Biochemist: The target is a DUF982 domain-containing protein from the Rhizobium/Agrobacterium group: MIIVLMIAEANHAIAPLKIEWGSFETLSTVEGLARCLIDQWPADCTTDAYVTALMVCAAVLTGGDEDTAEDARAAFVDAAHEVGLSVSPDDDFI

The starting antibody Fv, with heavy (H:) and light (L:) chains each numbered sequentially, is: VH: EVQLQQSGAELVRPGASVKLSCTASGFTITDNPMHWVKQRPEQGLEWIGRIIVVVDRTEYDPSFQGKATITADTSSNTAYLELSSLTSEDTAVYYCTRANYRGRQPFDYWGQGTSVTVSS VL: DIQMTQSPASLSASVGETVTITCRASGNIRNYLAWYQQKQGKSPQLLVYNANNLADGVPSRFSGSGSGTQYSLKINSLQPEDFGSYYCQHSYSGRSLTFGGGTKLEVK

Here is the predicted structure of the unmutated complex.
Amino acid sequence: MIIVLMIAEANHAIAPLKIEWGSFETLSTVEGLARCLIDQWPADCTTDAYVTALMVCAAVLTGGDEDTAEDARAAFVDAAHEVGLSVSPDDDFI
Amino acid sequence: EVQLQQSGAELVRPGASVKLSCTASGFTITDNPMHWVKQRPEQGLEWIGRIIVVVDRTEYDPSFQGKATITADTSSNTAYLELSSLTSEDTAVYYCTRANYRGRQPFDYWGQGTSVTVSS
Amino acid sequence: DIQMTQSPASLSASVGETVTITCRASGNIRNYLAWYQQKQGKSPQLLVYNANNLADGVPSRFSGSGSGTQYSLKINSLQPEDFGSYYCQHSYSGRSLTFGGGTKLEVK
């Protein structure tokens, strides 16, 4: 999968997010957000907010200058909230 | 500059199939969802469906399931619409358009349209 | 599926008048609504997205408003280039993106 091959760059860091579905992992990079959208998203929950989150992640990972890692994180949270998937900050006391 | 260039007009017989193309420049079709829209003569706009290339998903309005097939070729930066089992109801102009993912998917750039005429 | 009811279907007006076109959705679409202008013989062009955001290059005489199930496009002080057809479209719900039936705006 084309997006999966982009996981080598850890410099796309985000403020960590804990997901409460799938692997129940903490996501700390845009690569992690993209992987979650592709591999762990419920099949009947691919709304327009999901597509936006996926496209923003892809833009960051391909080096576009209009979207930031913070934008990808926000779009991911919005997509999760739209369909009732629970996410929370995982490192908000540092 | 973003442009969508569509293939030329088609005159076809009932029962045949046709495959229309839409080549993008100024962006890659993996960066934005690509959509197809139908407009019959003197009629409004009908959404046909979309392809989300980065995750290889296609979605169709229920009224176009079985009629339309949307595909893409990333090497040529081209989206396709195939229409099968053509009837006079398929006589229309067909537009390709891209969705701007940042604006909650408005269609911000449109192709020039391809006229399909189904004539017995 | 969410259906869009657009009104009026046709409208005659003179240059300088103010007109309003409305769309009603059969369910809440949370401002995921766009407006398009189509001049005769041309492709549609985006005017408004997210219910009330003007697309780049659109004159300020155009404005969108509404929420929930009721949305409007207002054109202040019509210009000759504003005549043509107008369509609303929702982009809520991932299974179908429905256009309104259209409004043909003609010069009186």
């Amino acid at each position: 999968m084309i997006i999966v091959l982009m996981i080598a760059e850890a410099n796309h860091a985000i403020a960590p997010l804990k997901i409460e579905w799938g692997s129940f992992e903490t996501l700390s990079t845009v690569e992690g957000l993209a992987r979650c959208l592709i591999d762990q998203w419920p099949a009947d929950c691919t709304t327009d907010a999901y597509v936006t989150a996926l496209m923003v992640c892809a833009a960051v990972l391909t080096g576009g200058d209009e979207d930031t890692a913070e934008d990808a994180r926000a779009a991911f949270v919005d997509a999760a909230h739209e369909v009732g998937l629970s996410v929370s900050p995982d490192d908000d006391f540092i | 500059e973003v442009q969508l260039q569509q293939s030329g007009a088609e005159l076809v017989r009932p029962g045949a199939s046709v495959k229309l193309s839409c080549t993008a420049s100024g962006f890659t079709i993996t960066d934005n969802p690509m959509h197809w829209v139908k407009q019959r003569p003197e009629q409004g706009l009908e959404w046909i469906g979309r392809i989300i290339v980065v995750v290889d998903r296609t979605e169709y309005d229920p009224s176009f399931q079985g009629k339309a097939t949307i595909t893409a070729d990333t090497s040529s930066n081209t989206a396709y619409l195939e229409l099968s089992s053509l009837t006079s109801e398929d006589t229309a102009v067909y537009y390709c358009t891209r969705a701007n993912y940042r604006g909650r998917q408005p269609f911000d750039y449109w192709g020039q349209g391809t006229s399909v005429t189904v004539s017995s | 599926d969410i259906q869009m009811t657009q009104s009026p279907a046709s409208l005659s007006a003179s240059v300088g008048e103010t007109v309003t076109i409305t769309c009603r959705a059969s369910g809440n679409i949370r401002n995921y609504l766009a407006w398009y202008q189509q001049k005769q013989g041309k492709s549609p062009q985006l005017l408004v997205y997210n219910a009330n955001n003007l697309a780049d290059g659109v004159p300020s005489r155009f404005s969108g408003s509404g929420s929930g199930t009721q949305y409007s496009l207002k054109i202040n002080s019509l210009q000759p280039e504003d005549f043509g057809s107008y369509y609303c479209q929702h982009s809520y719900s991932g299974r179908s993106l429905t256009f309104g039936g259209g409004t043909k705006l003609e010069v009186k």

Structural biologist: Every structure here, and every gain, loss or tie, is a computed estimate rather than a measurement.

Biochemist: Is H:I52V+L:S91L likely to harm binding?

Structural biologist: Yes, likely harmful. In the starting design, H:Ile52 in CDR-H2 rests on target Val51, and L:Ser91 in CDR-L3 grazes target Asp48. Valine shortens a hydrophobic contact and leucine puts grease beside a charge, but with no reliable pose for the mutant, neither can be singled out.

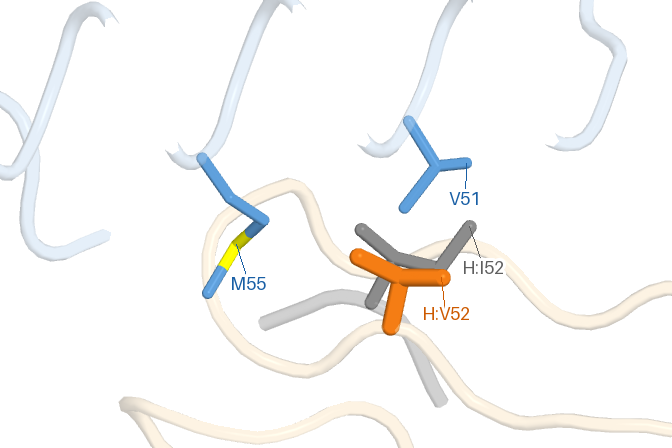
H:I52V near target Val51 and Met55, with the old side chain gray, the new one orange and target residues blue. Only one of the repeated predictions is pictured each time, with dashes for its possible hydrogen bonds; some don't hold up in repeat predictions, and the text doesn't count them.

Biochemist: Does H:V55L+H:Y101N tend to improve or spoil binding?

Structural biologist: It is predicted to spoil it. H:Val55 in CDR-H2 touches target Leu54, while H:Tyr101 in CDR-H3 covers Thr52, Met55 and Val56 and hydrogen-bonds to Asp67. Asparagine offers less packing surface, though the mutant's placement is too uncertain to confirm that cause.

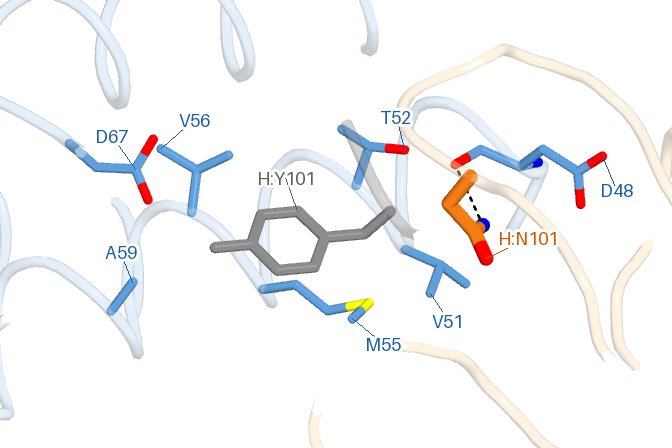
H:Y101N beside target Thr52, Met55, Val56 and Asp67.

Biochemist: Does H:R104E+L:S91F bind more tightly or more loosely than the current lead?

Structural biologist: More loosely, by prediction, and without a dependable pose. H:Arg104 in CDR-H3 skims target Ala49, Asp78 and Glu82, so glutamate could meet repulsion. Phenylalanine might also crowd Asp48.

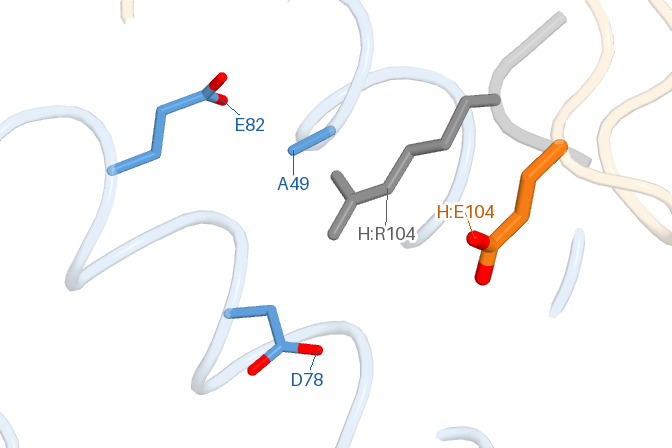
H:R104E near target Ala49, Asp78 and Glu82.

Biochemist: After H:R50L+H:R102N, does binding go down?

Structural biologist: No, predicted binding stays level, in a different pose. H:Arg102 in CDR-H3 gives up salt bridges to target Glu66 and Asp67, and asparagine only brushes that loop. In CDR-H2, H:50 trades faint contact with Thr46 and Asp48 for faint contact with Val51 and Met55.

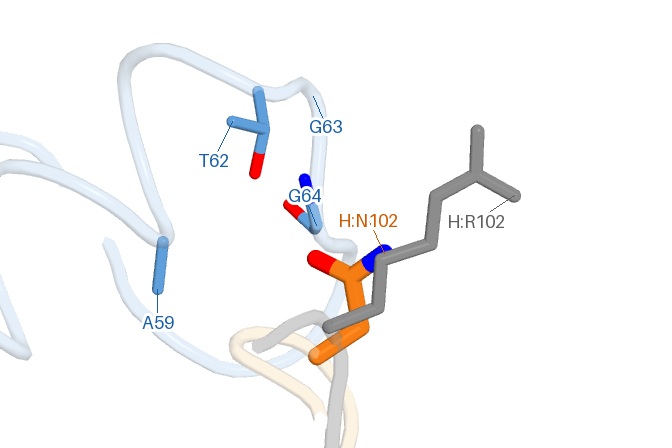
H:R102N near target Thr62, Gly63 and Gly64, with the old binder overlaid on the new pose.

Biochemist: What is the binding consequence of H:V54F+H:E59P?

Structural biologist: Decline, as modelled. H:Val54 nestles against target Ile3 and Met55, and H:Glu59 hardly reaches Thr46. An oversized ring or a proline could disturb CDR-H2, but no trustworthy complex emerges to show which.

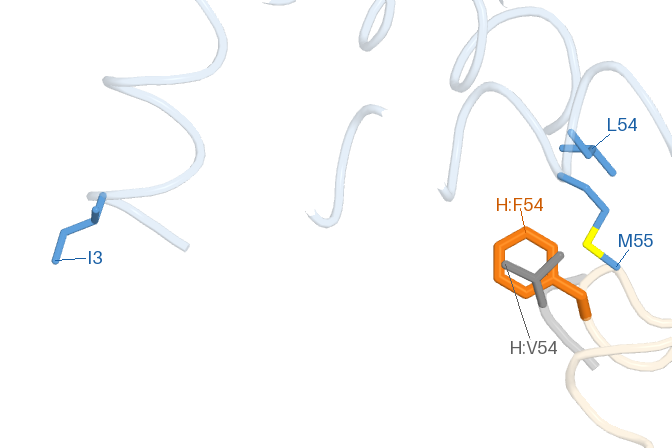
H:V54F beside target Ile3, Leu54 and Met55.

Biochemist: My colleague thinks H:R50Y+H:R102S binds more poorly than the current lead. Is that true?

Structural biologist: No, predicted binding is comparable, again in a changed pose. H:Tyr50 grazes target Val51, and H:Ser102 hydrogen-bonds to Thr62 instead of pairing with the acids. Those salt bridges seem dispensable when the antibody can resettle.

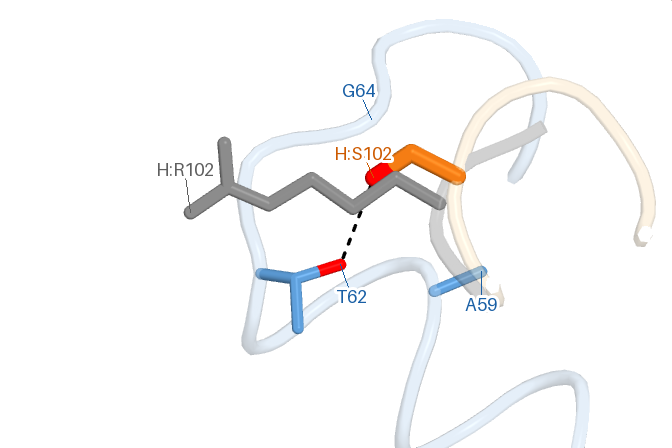
H:R102S near target Ala59, Thr62 and Gly64, with the old binder overlaid on the new pose.

Biochemist: Is H:Q105N+L:Y92F likely to be harmful?

Structural biologist: No, likely a large benefit, and this becomes the current lead. H:Gln105 in CDR-H3 has no lasting contact, whereas the shorter asparagine hydrogen-bonds to target Thr52 and to Asp48's side chain and backbone. In CDR-L3, L:Phe92 lies against Glu82, which tyrosine only skims. H:Val55 also reaches Ile38. Either edit could contribute.

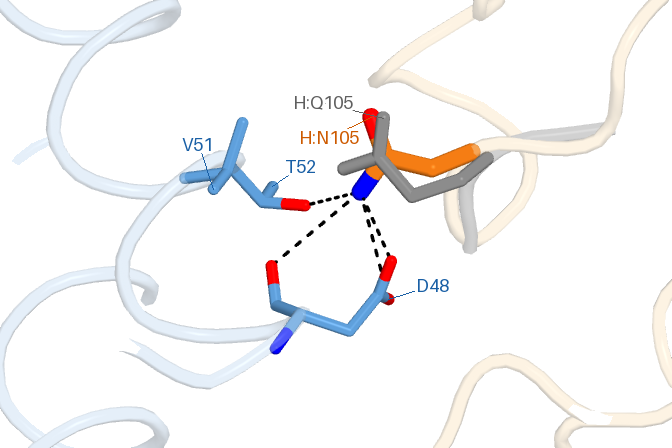
H:Q105N beside target Asp48, Val51 and Thr52.

Biochemist: Does L:S91T+L:R95S improve or spoil binding?

Structural biologist: It tends to spoil it in the predictions. L:Thr91 grazes target Asp48 just as serine does, and L:Ser95 loses arginine's faint touch on Thr46. Such small CDR-L3 contact changes hardly explain the drop.

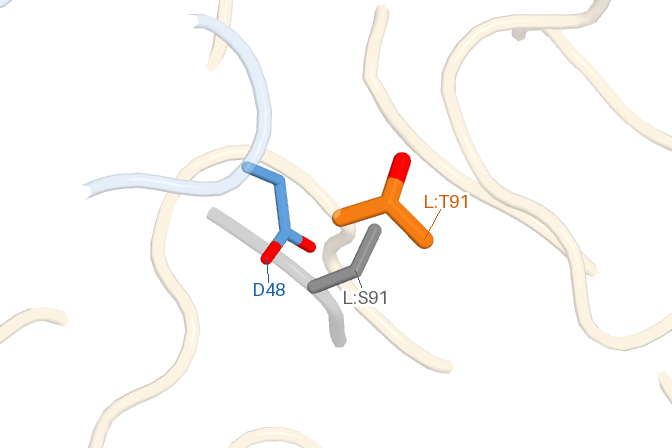
L:S91T beside target Asp48.

Biochemist: Is H:D31P+L:S91D tighter or looser than the current lead?

Structural biologist: Predicted to be much looser, with no convincing pose. H:Asp31 in CDR-H1 only brushes target Met55, but proline could distort the loop. L:Asp91 would also put a negative charge near target Asp48.

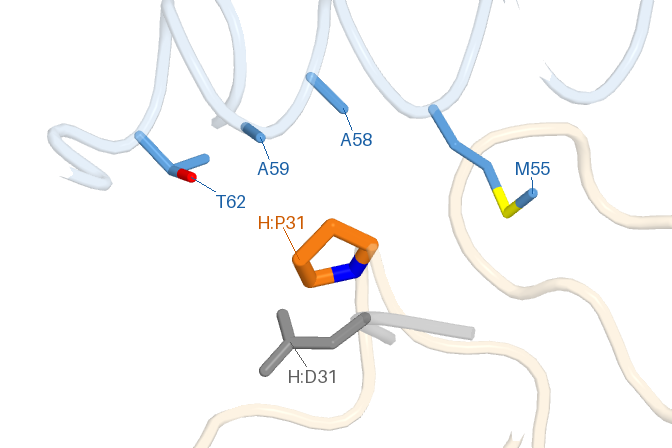
H:D31P near target Met55, Ala58, Ala59 and Thr62.

Biochemist: With H:I52K+H:Y101L, does binding fall?

Structural biologist: Yes, predicted binding falls sharply, and the placement becomes uncertain. Lysine brings a charge where H:Ile52 meets hydrophobic target Val51, and leucine cannot supply tyrosine's side-chain hydrogen bond to Asp67. The two effects are not separable.

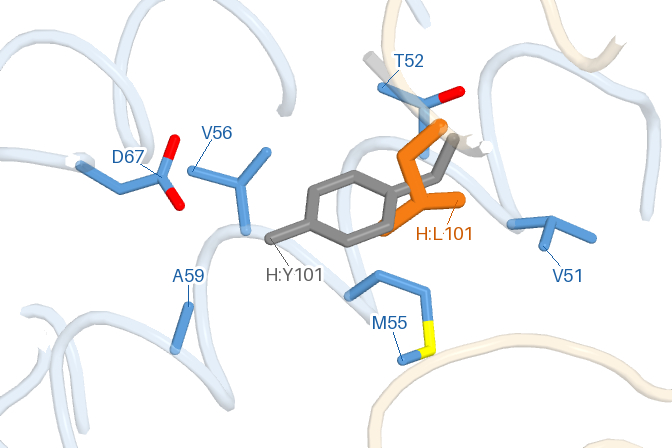
H:Y101L, overlaid on the earlier pose, near target Thr52, Met55, Val56 and Asp67.

Biochemist: Give me a verdict on the effect of H:V55W.

Structural biologist: Improvement, as computed, so the edit is kept. Valine touches target Ile3, Ile38 and Leu54. Tryptophan retains those, adds Ala34, Cys57, Ala58 and Leu61, and hydrogen-bonds to Leu54's backbone. Filling this hydrophobic pocket between helices apparently outweighs losing H:Val54's backbone bond to Ile3.

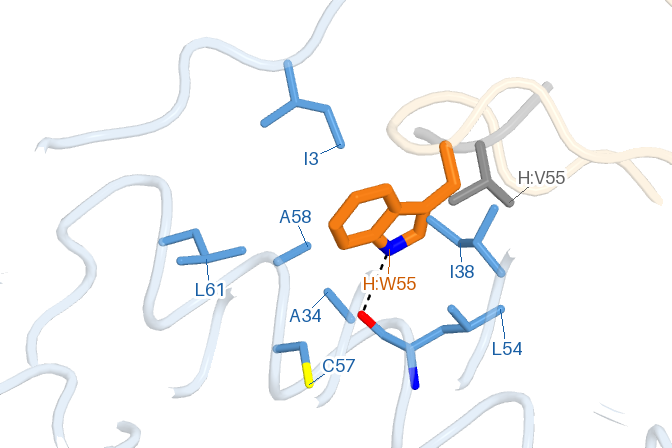
H:V55W among target Ile3, Ala34, Ile38, Leu54, Cys57, Ala58 and Leu61.

Biochemist: Is my colleague right that H:N105T binds more poorly than the current lead?

Structural biologist: Yes, the prediction agrees. Asparagine packs against target Asp48 and hydrogen-bonds to its side chain and backbone. Threonine holds no stable contact, although H:Arg57 gains one with Tyr50. Since glutamine also makes none, asparagine's particular reach and amide geometry probably matter.

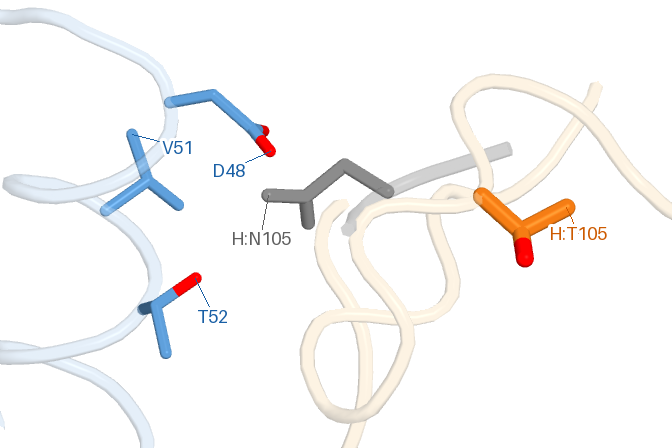
H:N105T beside target Asp48, Val51 and Thr52.

Biochemist: Is H:Y101N+H:R104T likely to hurt binding?

Structural biologist: No, likely neutral. H:Asn101 keeps target Met55 but loses Val56, and H:Thr104 skims Asp48 as arginine does. Several contacts go, including H:Arg102's salt bridge to Glu66, while H:Gly103 takes over the backbone bond to Thr52 and L:Ser91 bonds to Asp48. These may compensate.

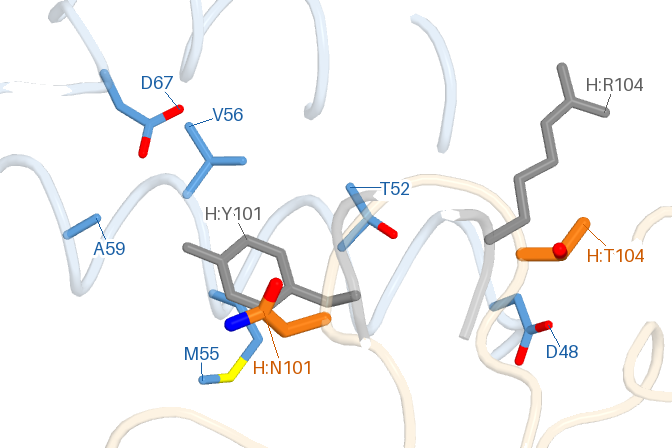
H:Y101N+H:R104T near target Asp48, Thr52, Met55 and Val56.

Biochemist: Does H:Y101A alone improve or spoil binding?

Structural biologist: Neither, by prediction. Alanine still touches target Met55, and H:Arg102 takes over Val56 while losing its bridge to Glu66. The tyrosine ring looks optional, at least with H:Trp55 present.

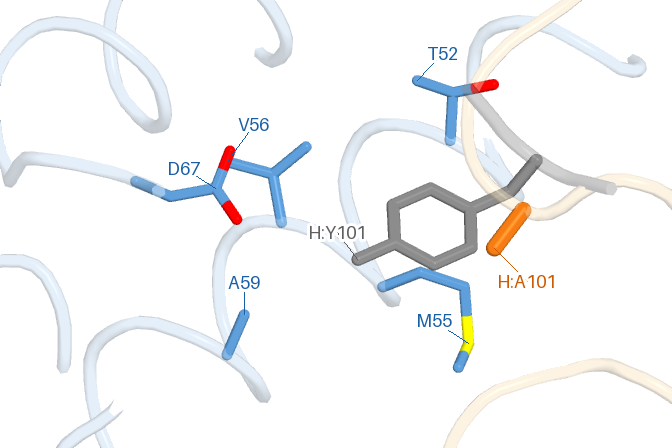
H:Y101A near target Thr52, Met55 and Val56.

Biochemist: Does H:R57L+L:Y32V bind more tightly or more loosely?

Structural biologist: More tightly in the model, making it the current lead. H:57 in CDR-H2 exchanges a hydrogen bond to target Tyr50 for hydrophobic packing on Leu54. L:Val32 in CDR-L1 stays against Asp48 but lacks tyrosine's bond to Glu82. H:Arg104 gains a salt bridge to Asp48, as H:Asn105 loses its packing and bond with that side chain. Neither edit can claim sole credit.

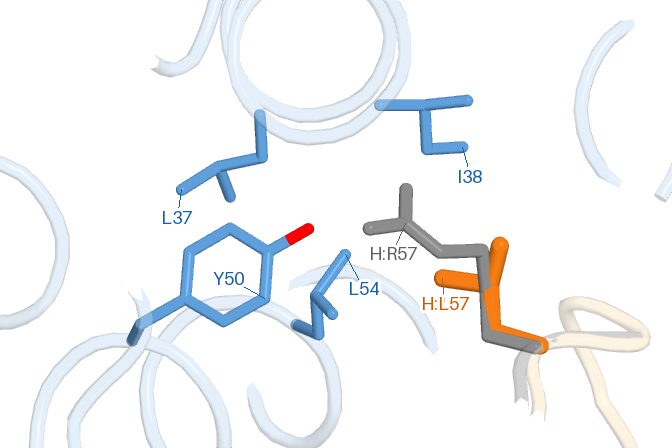
H:R57L near target Leu37, Ile38, Tyr50 and Leu54.

Biochemist: After L:V32I, does binding go down?

Structural biologist: No, it is expected to stay level. Isoleucine sits against target Asp48 as valine does. H:Arg104 adds packing and H:Asn105 regains a hydrogen bond there, without evident benefit.

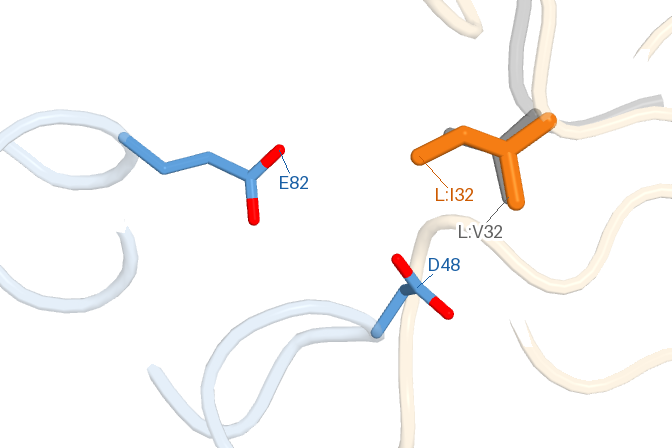
L:V32I near target Asp48 and Glu82.

Biochemist: What change comes from L:V32A+L:G94T?

Structural biologist: None, as predicted. L:Ala32 nearly lets go of target Asp48. L:Thr94 in CDR-L3 keeps glycine's backbone bond to Thr46, adds another hydrogen bond there and contacts Thr47 and Val51. Gains and losses may cancel, and the current lead stands.

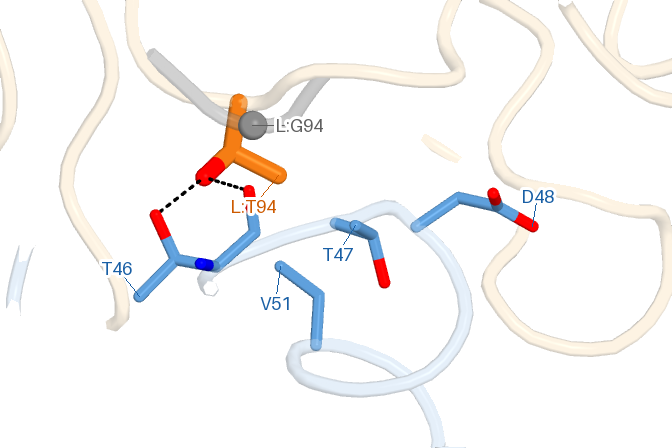
L:G94T beside target Thr46, Thr47, Asp48 and Val51.

Biochemist: My colleague expects H:W55V+L:R95S to bind more poorly. Is that so?

Structural biologist: Yes, far more poorly by prediction. Valine keeps only target Ile38 and Leu54 from tryptophan's pocket and loses the backbone hydrogen bond. L:Ser95 drops faint contacts with Ala43, Asp44 and Thr46. Regained bonds from H:Tyr101 to Asp67 and H:Asn105 to Asp48 do not make up for it. The emptied pocket is the likely cause, given H:V55W alone, though L:R95S may contribute.

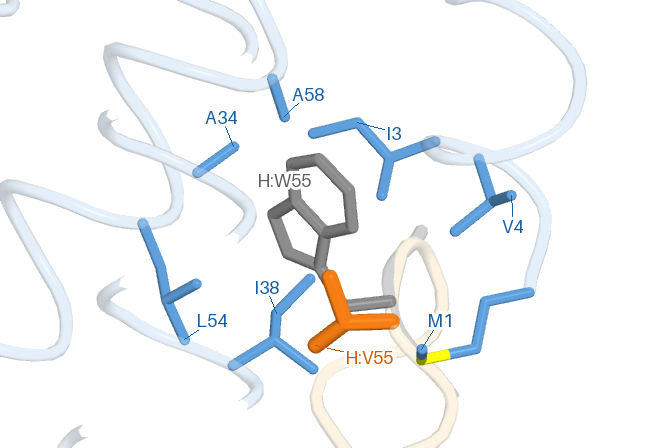
H:W55V among target Ala34, Ile38, Leu54 and Ala58.

Biochemist: Which design is best overall?

Structural biologist: The one carrying H:V55W+H:R57L+H:Q105N+L:Y32V+L:Y92F, predicted to be far better than the start, with a confidently modelled interface: VH: EVQLQQSGAELVRPGASVKLSCTASGFTITDNPMHWVKQRPEQGLEWIGRIIVVWDLTEYDPSFQGKATITADTSSNTAYLELSSLTSEDTAVYYCTRANYRGRNPFDYWGQGTSVTVSS VL: DIQMTQSPASLSASVGETVTITCRASGNIRNVLAWYQQKQGKSPQLLVYNANNLADGVPSRFSGSGSGTQYSLKINSLQPEDFGSYYCQHSFSGRSLTFGGGTKLEVK

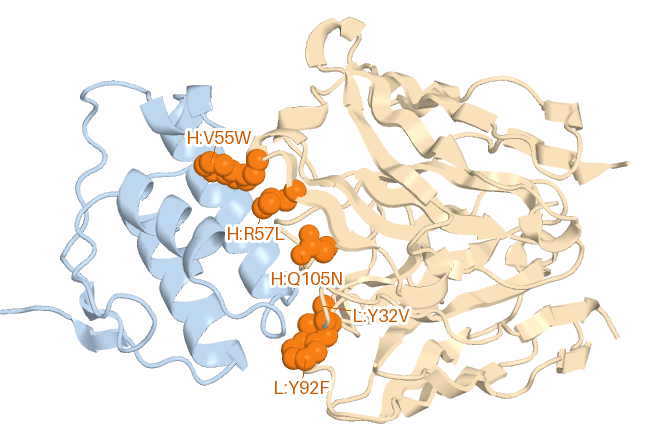
The final complex, with the target pale blue, the binder pale orange and side chains that differ from the start as orange spheres.

Biochemist: What does this target want from a binder?

Structural biologist: The predictions favor hydrophobic coverage of its helices. Tryptophan at H:55 fills the pocket around target Ala34, Ile38, Leu54 and Leu61 and bonds to the backbone. Around it, H:Leu57 covers Leu54, H:Val54 meets Ala58, and H:Ile52 and H:Pro33 sit on Val51.

Target Asp48 is the polar focus. Asparagine at H:105 is favored for hydrogen bonding there, with H:Arg104 supplying a countercharge, a modest aliphatic residue at L:32, and L:Phe92 bonding through its backbone while resting on Glu82. H:101 and H:102 appear more forgiving.

The predictions argue against shrinking H:Trp55 or putting threonine at H:105. More tentatively, because these edits come only in pairs, avoid acidic residues facing the target's acids, charge at H:52, proline at H:31 or H:59, and replacing L:Ser91 or L:Arg95.